# A Minibinder at the Two-Tyrosine Surface of a DNA Repair Methyltransferase

## The target surface

The most distinctive residue of this site is a tyrosine on a surface helix of the target, a broad aromatic ring that can accept both packing and hydrogen bonds. The target is a methylated-DNA--protein-cysteine methyltransferase from Francisellaceae, a DNA repair enzyme that transfers alkyl groups from damaged bases to its own cysteine.

Target sequence: MLKETHQIYLAAINKGNYNTVFYTEEINTPIGNLIAIADDNYLYACFFISDSNIYAIEKLLKIYNAKISFKTNDITNQTRNQLDEYFNKELKTFSIPLQLTGTDFQKQVWHELIKIPYGETISYLEEATNIGKPSAFRAVANANGKNVLPIIIPCHRVINSNGKLGGYTGGLDKKEFLLNLECSNLIHKN

Starting binder sequence: MTRFERIKDDVVDIMRNRAAKMSTSDNPEFSKELWSRWEKIKDAKSLEELKKGTRDMVEFIRENS

Here is the predicted structure of the unmutated complex.
Amino acid sequence: MLKETHQIYLAAINKGNYNTVFYTEEINTPIGNLIAIADDNYLYACFFISDSNIYAIEKLLKIYNAKISFKTNDITNQTRNQLDEYFNKELKTFSIPLQLTGTDFQKQVWHELIKIPYGETISYLEEATNIGKPSAFRAVANANGKNVLPIIIPCHRVINSNGKLGGYTGGLDKKEFLLNLECSNLIHKN
Amino acid sequence: MTRFERIKDDVVDIMRNRAAKMSTSDNPEFSKELWSRWEKIKDAKSLEELKKGTRDMVEFIRENS
């Protein structure tokens, strides 16, 4: 159940006129609470909610002319189950149907992230090179930071060429945790 | 603190942060209206008043930004 404060805010951004309903689920993880946002068919967002980033949900509702429901659905349940398996080192590849929301460039970056194997990392430069725009590594880093599906779209697997972590939305402690989790489970990869 | 007061403190903080981000010297009438609505949220005496004040401020932002 979402924190009551967040429920009040999300109810305030709902409108009476809407095209679709977004179902929601709060997902507790060892590194924080995520909010999953889905319609009947796709997961649209699943990110670490805070007082400073709750406004991102308002933007999503506007784009899709959507209403928030405080009920879960099959997609949000599937998301919680796979995240539970991931943090228990039982799942390496997510199979949740995703609807990406963003510019063509952002979607290109996020699709490239999905290709990075569990337990591996690439550099920001390598990511930019893989999408055919090696001079755009700052723009790639910015697009990584706008990922509203962290973990599932593995932006934590991109680091600086020198081995330093770079940035992570929600804090570098989360990024380090995720990388250590995947590293500690490498034998299952083989 | 009561359950209501804990909830109100958090909502007041969320909406203060929103008002602060949107307030600029370039549009003082918008900023004045924004903070006036935040004050109504801060002054809420019930959960119903808190919810209404929050909706009113969000709607104002939506219609004027």
């Amino acid at each position: 159940m979402l924190k009551e404060t967040h429920q009040i805010y999300l109810a305030a951004i709902n409108k009476g006129n809407y095209n679709t309903v977004f179902y929601t689920e709060e997902i507790n993880t060892p590194i924080g609470n995520l909010i999953a946002i889905a319609d009947d068919n796709y997961l649209y967002a699943c990110f670490f909610i805070s007082d400073s980033n709750i406004y991102a949900i308002e933007k999503l509702l506007k784009i899709y002319n959507a209403k928030i429901s405080f009920k879960t659905n099959d997609i949000t349940n599937q998301t919680r189950n796979q995240l539970d398996e991931y943090f228990n080192k039982e799942l390496k590849t997510f199979s949740i149907p995703l609807q990406l929301t963003g510019t063509d460039f952002q979607k290109q970056v996020w699709h490239e992230l999905i290709k990075i194997p569990y337990g591996e990392t690439i550099s920001y430069l390598e990511e930019a090179t893989n999408i055919g725009k090696p001079s755009a590594f700052r723009a790639v880093a910015n697009a990584n930071g706008k990922n509203v599906l962290p973990i599932i779209i593995p932006c934590h697997r991109v680091i600086n060429s020198n081995g330093k972590l770079g940035g992570y939305t929600g804090g570098l402690d989360k990024k380090e945790f995720l990388l250590n989790l995947e590293c500690s489970n490498l034998i299952h990869k083989n | 603190m009561t359950r209501f007061e804990r909830i109100k403190d958090d909502v007041v903080d969320i909406m203060r942060n929103r008002a602060a981000k949107m307030s600029t010297s370039d549009n003082p009438e918008f900023s004045k209206e924004l903070w006036s609505r935040w004050e109504k949220i801060k002054d809420a005496k019930s959960l119903e008043e808190l919810k209404k004040g929050t909706r009113d401020m969000v709607e104002f932002i939506r219609e004027n930004s």

That tyrosine is Tyr55 of the target. Near it lie a second target tyrosine, Tyr9, the acidic residues Glu4, Asp51 and Glu58, and nonpolar Ile8, Ala12 and Ile13. The target's Asn14 and Lys15 form an adjoining loop. The binder is a 65-residue minibinder, and the mutations below fall mainly on its helices 1 and 3. Structures and binding changes alike are computed from predicted interfaces; nothing here is measured. Each trial is compared with the parent, the best design so far.

## The facing sides of helix 1 and helix 3

Trial 1 combines R18V on helix 1 with R55Y and V58L on helix 3. In this variant, the binder's hold on the target is predicted to be weaker, and the parent stays. Neither design has a reliable modelled pose, so no contact can be compared. Two positive charges disappear, which may matter beside an acidic surface, but the three changes cannot be separated.

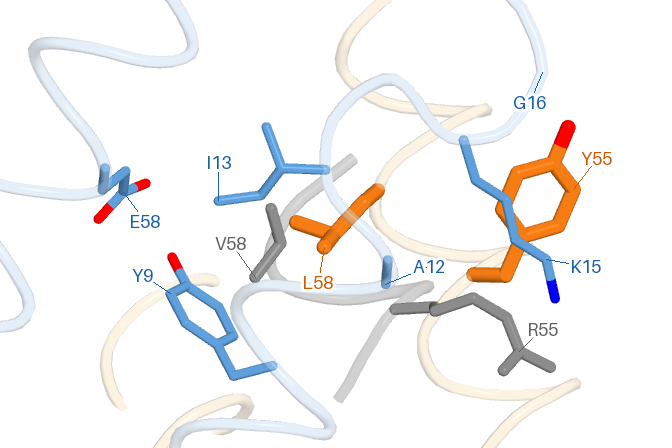
Close-up of V58L and R55Y, with the old side chains in gray, the new ones in orange, and target residues Tyr9, Ala12, Ile13, Lys15, Gly16 and Glu58 in blue. These views use one predicted model apiece and draw its polar contacts as dashes; some don't hold up in repeat predictions, and the text doesn't count them.

Trial 2 places I7N and R18W on helix 1. In our computational screen, the pair is predicted to weaken binding, and the parent is kept. The pose is again uncertain on both sides. Asn7 is polar where Ile7 is greasy, and Trp18 trades a charge for a bulky ring; either change could be unfavorable, and the model does not show which one is.

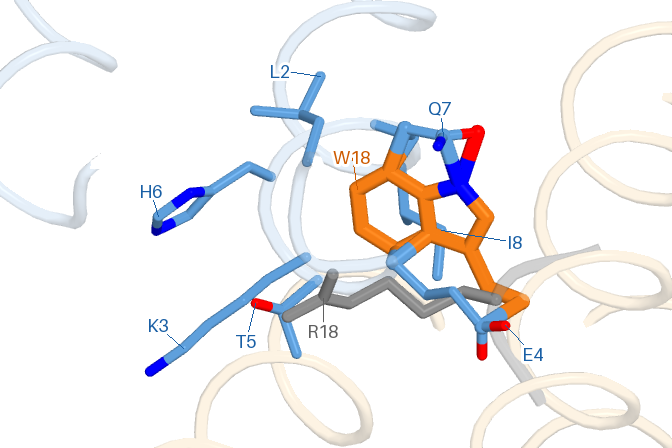
Close-up of R18W, with the old binder laid onto the new pose and target residues Leu2, Lys3, Glu4, Thr5, His6, Gln7 and Ile8 drawn.

Trial 3 introduces D10K on helix 1 with T54D and R62K on helix 3. Our calculations indicate that this combination disfavors complex formation with the target, so the parent is unchanged. R62K preserves positive charge, whereas D10K and T54D alter charge outright. Without a dependable pose, the contacts offer no explanation.

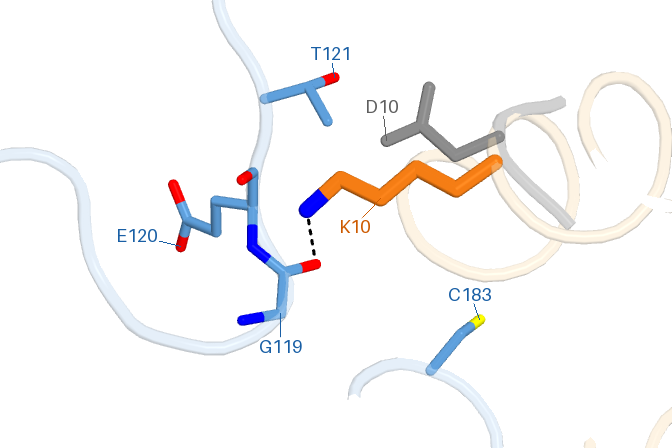
Close-up of D10K, with the old binder laid onto the new pose and target residues Gly119, Glu120, Thr121 and Cys183 drawn.

Trial 4 brings together I7L on helix 1 and L50F and R62H on helix 3. If the binder is given these mutations, it will likely bind the target worse, and they are dropped. I7L is a mild change of shape, L50F adds an aromatic ring, and R62H shortens a long basic side chain. The poses remain too uncertain to say which change costs the most.

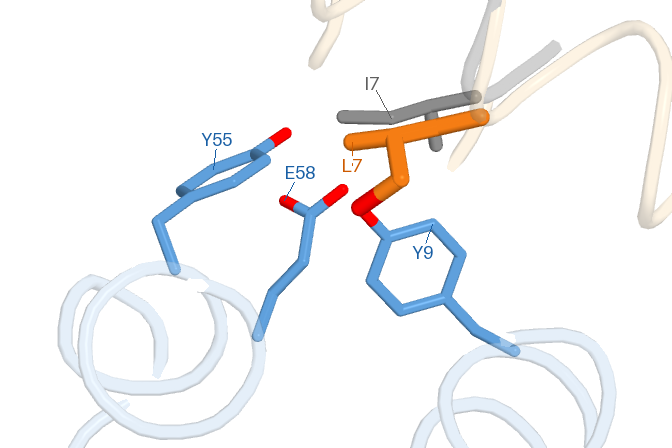
Close-up of I7L, with the old binder laid onto the new pose and target residues Tyr9, Tyr55 and Glu58 drawn.

Trial 5 pairs R18L on helix 1 with R62E on helix 3. Together in the binder, they are expected to lower affinity for the target, and the parent stands. Leu18 gives up a positive charge and Glu62 reverses one, so the binder may be less well matched to acidic target residues. That remains a suggestion, since neither design has a trustworthy pose.

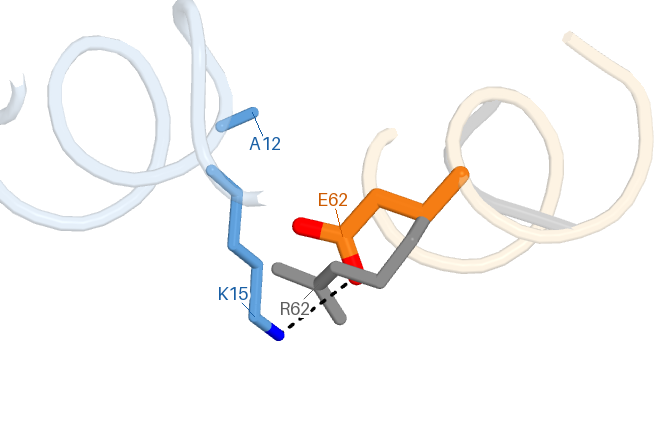
Close-up of R62E, with the old binder laid onto the new pose and target residues Ala12 and Lys15 drawn.

Trial 6 makes I14F on helix 1 and R62Q on helix 3. In this variant, the binder's hold on the target is predicted to be far stronger, and it becomes the new parent. It also has a confident pose, which the old parent lacks. Phe14 packs against target residues Thr5, His6, Tyr9, Asp51, Ile54 and Tyr55, while its backbone hydrogen-bonds to Tyr55. Gln62 makes only light contact with the target's Ile13, Lys15, Glu58 and Lys62. The broad aromatic ring of Phe14 probably suits this partly aromatic surface, though the gain belongs to the pair.

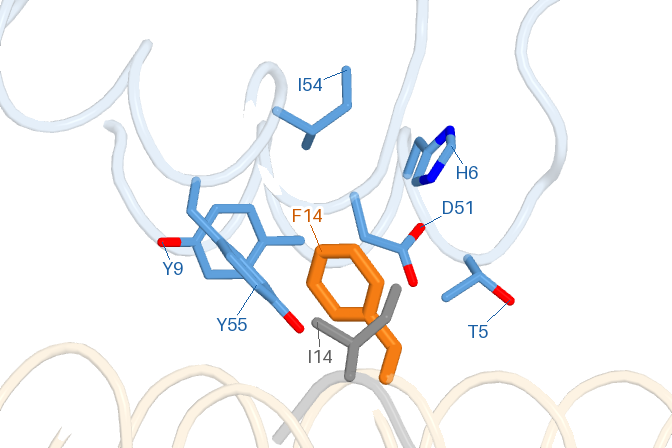
Close-up of I14F, with target residues Thr5, His6, Tyr9, Asp51, Ile54 and Tyr55 drawn.

## The Glu4 to Ile8 edge

Trial 7 adds L47I and Q62A, both on helix 3. In our computational screen, the two are predicted to weaken binding greatly, and the parent is retained. Leu47 brushes the target's Ile8, and Ile47 loses that touch. Gln62 lightly contacts Ile13, Lys15, Glu58 and Lys62, of which Ala62 keeps only Lys62, plausibly because its side chain is too short. These slight contacts seem too small to explain so large a drop.

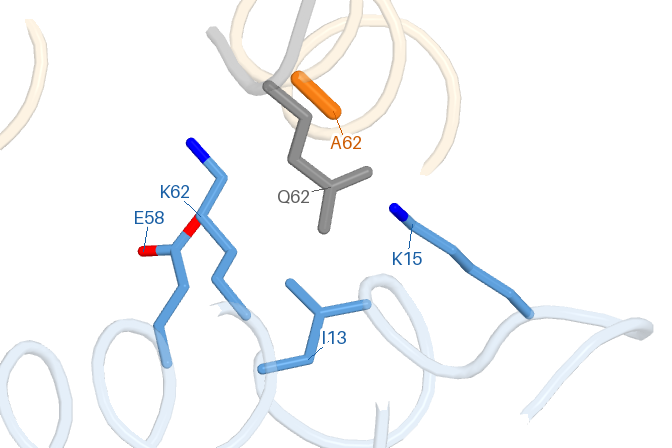
Close-up of Q62A, with target residues Ile13, Lys15, Glu58 and Lys62 drawn.

Trial 8 changes two basic residues of helix 1, through R3I and K21F. Our calculations indicate that the pair strongly disfavors complex formation with the target, so neither is carried forward. Arg3 forms a salt bridge with the target's Glu4, which uncharged Ile3 cannot replace. Lys21 packs against the target's Tyr55, yet Phe21 has no lasting contact despite its aromatic ring. The trial does not divide the loss between them.

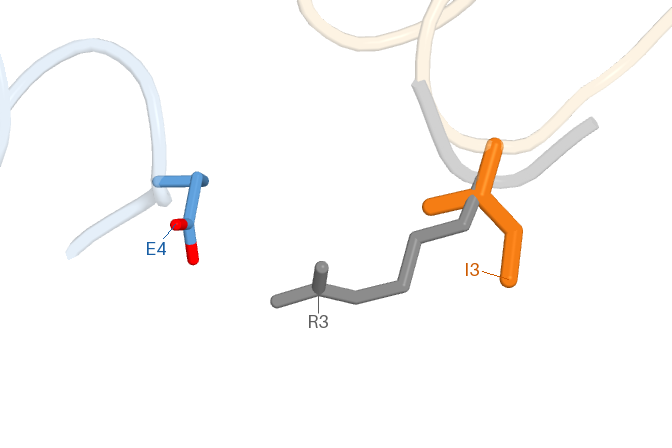
Close-up of R3I, with target residue Glu4 drawn.

Trial 9 joins N17H on helix 1 to K51L on helix 3. If the binder is given both, it will likely bind the target much worse, and the parent remains. In the parent, Asn17 grazes the target's Asp51 and Tyr55, and Lys51 packs along Ile8. The variant loses its confident pose. Nonpolar Leu51 might seem a fair partner for Ile8, so the old contacts do not explain the result.

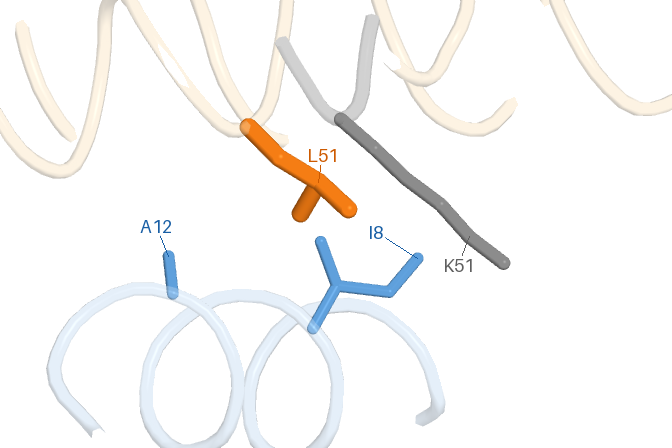
Close-up of K51L, with target residues Ile8 and Ala12 drawn.

Trial 10 sets R3L and V11E on helix 1. Together in the binder, they are expected to lower affinity for the target sharply, and they are discarded. The parent's Arg3 has its salt bridge with the target's Glu4, and Val11 packs on Thr5; the variant has no confident pose. Losing a positive charge while gaining a negative one near Glu4 is a likely electrostatic penalty, shared between the two mutations.

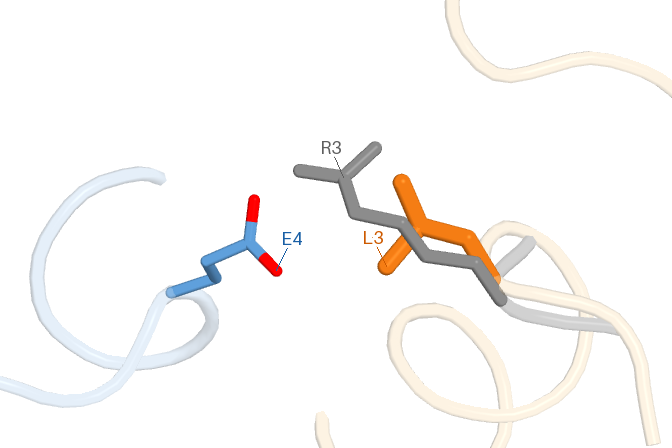
Close-up of R3L, with the variant laid onto the earlier design's pose and target residue Glu4 drawn.

## Around Tyr9, Tyr55 and Glu58

Trial 11 combines M15I and R18L on helix 1 with Q62N on helix 3. In this variant, the binder's hold on the target is predicted to be far weaker, and the parent stays. Ile15 still packs on the target's Tyr9, as Met15 does. Leu18 keeps the packing and backbone hydrogen bond to Tyr55 but loses Arg18's salt bridge with Glu58. Asn62 still grazes the target's Glu58 and Lys62 but no longer reaches Ile13 or Lys15, perhaps because it is shorter than Gln62. Which loss matters most is unresolved.

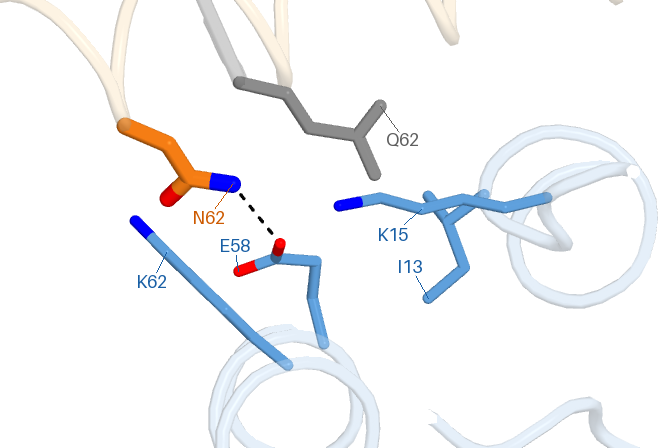
Close-up of Q62N, with target residues Ile13, Lys15, Glu58 and Lys62 drawn.

Trial 12 makes F14V on helix 1 and V58L on helix 3. In our computational screen, the pair is predicted to weaken binding greatly, leaving the parent in place. Phe14 spans six target residues from Thr5 to Tyr55, and Val58 packs on Tyr9, Ala12 and Ile13; in the variant the confident pose is gone. Val14 is probably too small to cover the surface beneath Phe14, although V58L may contribute.

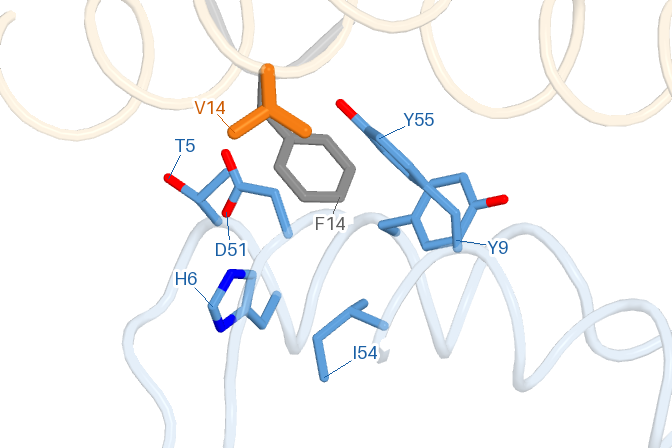
Close-up of F14V, with the variant laid onto the earlier design's pose and target residues Thr5, His6, Tyr9, Asp51, Ile54 and Tyr55 drawn.

Trial 13 introduces T54V on helix 3 and S65T in the terminal loop. Our calculations indicate that the two favor complex formation with the target, and the variant becomes the new parent. Val54 packs on the target's Ile8 just as Thr54 does, but its wholly nonpolar side chain may suit that neighbor better. Ser65 only skims the target's Lys62, whereas Thr65 hydrogen-bonds to it through its backbone. The improvement is clear in the prediction but is not assigned to either mutation.

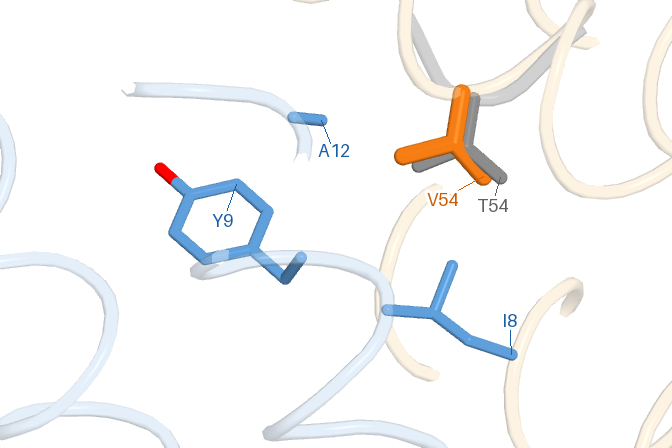
Close-up of T54V, with target residues Ile8, Tyr9 and Ala12 drawn.

Trial 14 puts F14G and N17V on helix 1. If the binder is given both, it will likely bind the target much worse, so the parent is kept. Gly14 has no side chain to replace the packing of Phe14 on Thr5, His6, Tyr9, Asp51, Ile54 and Tyr55, which probably leaves a gap. Asn17 makes only light contact with the target's Tyr55. The variant has no confident pose, and N17V may share in the loss.

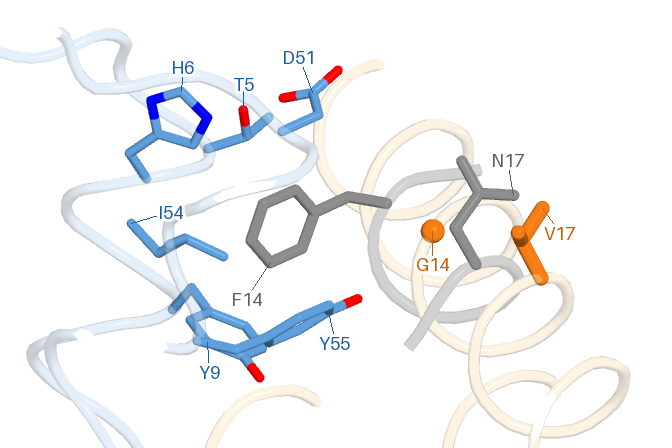
Close-up of F14G and N17V, with target residues Thr5, His6, Tyr9, Asp51, Ile54 and Tyr55 drawn.

## From Thr5 to the Asn14 and Lys15 loop

Trial 15 joins V11T and D13A on helix 1 to R55K on helix 3. Together in the binder, they are expected to raise affinity for the target, and the variant becomes the new parent. Val11 merely packs on the target's Thr5, while Thr11 hydrogen-bonds to it through both backbone and side chain, the latter made possible by its hydroxyl. Position 13 has no steady target contact before or after. Lys55 keeps Arg55's packing on the target's Ala12 and adds side-chain hydrogen bonds to the backbone of Ala12 and Asn14. The gain belongs to the set.

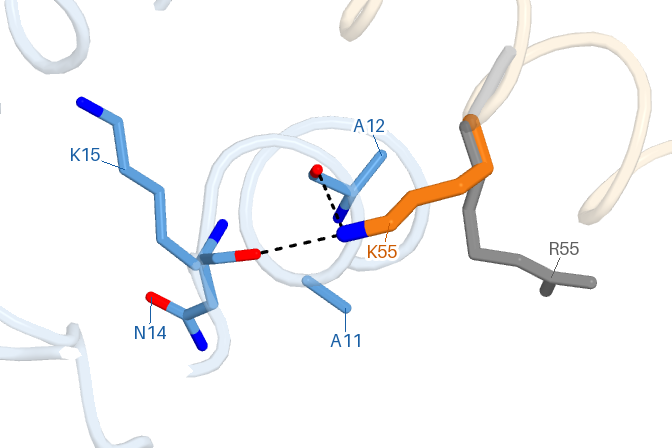
Close-up of R55K, with target residues Ala11, Ala12, Asn14 and Lys15 drawn.

Trial 16 tests R18L on helix 1 with Q62M on helix 3. In this variant, the binder's hold on the target is predicted to be about the same, and the parent is retained. Leu18 loses Arg18's hydrogen bond to the target's Tyr9 and salt bridge with Glu58, but keeps its packing and backbone hydrogen bond to Tyr55. Gln62 hydrogen-bonds to the backbone of Ile13 and packs on Lys15; Met62 instead packs on Ile13, Lys15 and Glu58. That added nonpolar packing may offset the lost polar contacts.

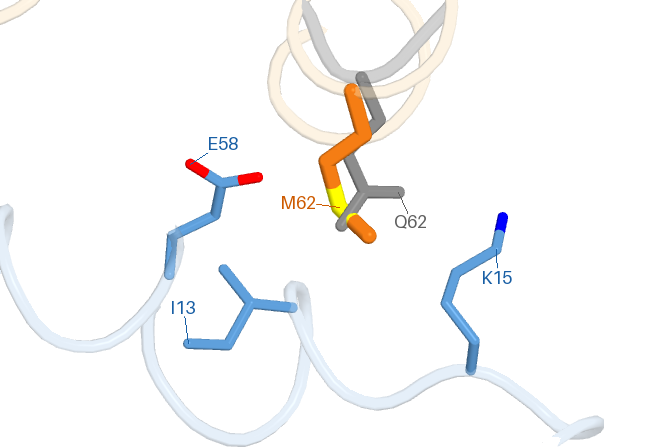
Close-up of Q62M, with target residues Ile13, Lys15 and Glu58 drawn.

Trial 17 makes R3Y on helix 1 and Q62R on helix 3. In our computational screen, the pair is predicted to leave binding about unchanged, and the parent stays. Tyr3 just touches the target's Glu4, without Arg3's salt bridge. Arg62 still packs on Lys15 but loses the hydrogen bond to the backbone of Ile13. The binder's Lys55 also loses its contacts with Ala12 and Asn14. With so much given up, the contacts do not explain the level result.

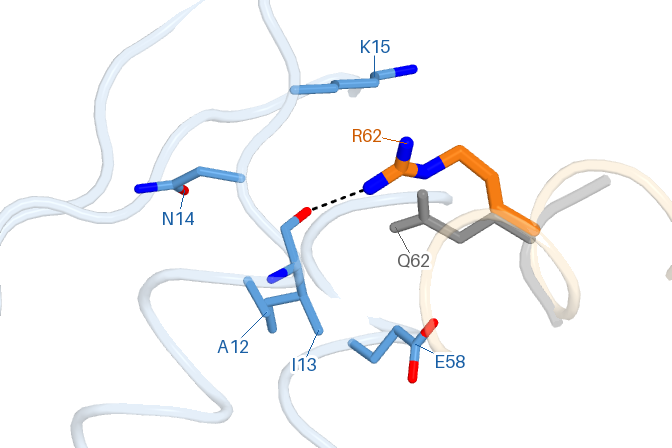
Close-up of Q62R, with target residues Ala12, Ile13, Asn14, Lys15 and Glu58 drawn.

Trial 18 pairs F14M on helix 1 with V54Q on helix 3. Our calculations indicate that this strongly disfavors complex formation with the target, and the parent is kept. Met14 still packs on Thr5, Tyr9 and Asp51 but loses His6, Ile54 and Tyr55, including the backbone hydrogen bond to Tyr55. Gln54 leaves Ile8 for Tyr9. Elsewhere, Asp10 gains packing on Thr5, Thr11 loses both hydrogen bonds to Thr5, and Met15 comes off Tyr9. Without an aromatic ring, Met14 probably covers the site less fully, though V54Q may also contribute.

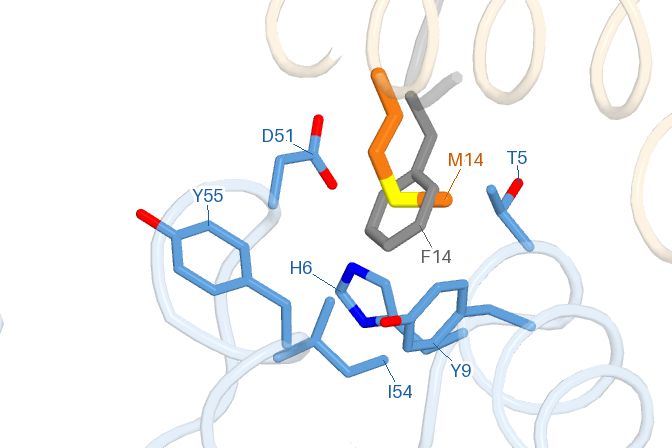
Close-up of F14M, with target residues Thr5, His6, Tyr9, Asp51, Ile54 and Tyr55 drawn.

## The assembled interface

The overall best design is the variant from trial 15. It carries I14F, R62Q, T54V, S65T, V11T, D13A and R55K, and is predicted to bind far better than the starting design.

Final binder sequence: MTRFERIKDDTVAFMRNRAAKMSTSDNPEFSKELWSRWEKIKDAKSLEELKKGVKDMVEFIQENT

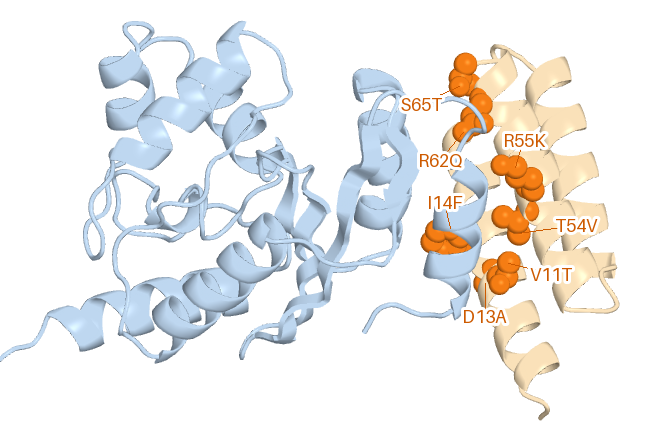
The whole final complex, with the target in pale blue, the binder in pale orange, and the side chains that differ from the start shown as orange spheres.

## What this target wants from a binder

The predictions favor a large aromatic side chain at binder position 14, resting among the target's Thr5, His6, Tyr9, Asp51, Ile54 and Tyr55. Val, Gly and Met all accompany large predicted losses there, although each arrives with a second mutation. Nearby, position 11 favors a small side chain able to hydrogen-bond to Thr5, as Thr does; Glu appears only in a failing pair.

On helix 3, position 54 favors a compact nonpolar residue against Ile8, and polar Gln and charged Asp are best avoided. Val58 fits against Tyr9, Ala12 and Ile13, while Leu there appears only in weaker combinations. Lys55 suits the backbone of Ala12 and Asn14, and Lys51 is worth keeping beside Ile8. Position 62 appears to want reach: Gln, Met and Arg are compatible with strong predicted binding, whereas the shorter Ala and Asn accompany large losses.

Basic residues suit the acidic parts of the site, with Arg3 facing Glu4 and Arg18 facing Glu58, but neither charge looks indispensable. Tyr3 and Leu18 each occur in a variant predicted to bind about as well as its parent, while Ile3 and Leu3 occur only in much weaker ones. Because every trial combines mutations, these preferences are best treated as hypotheses to test one position at a time.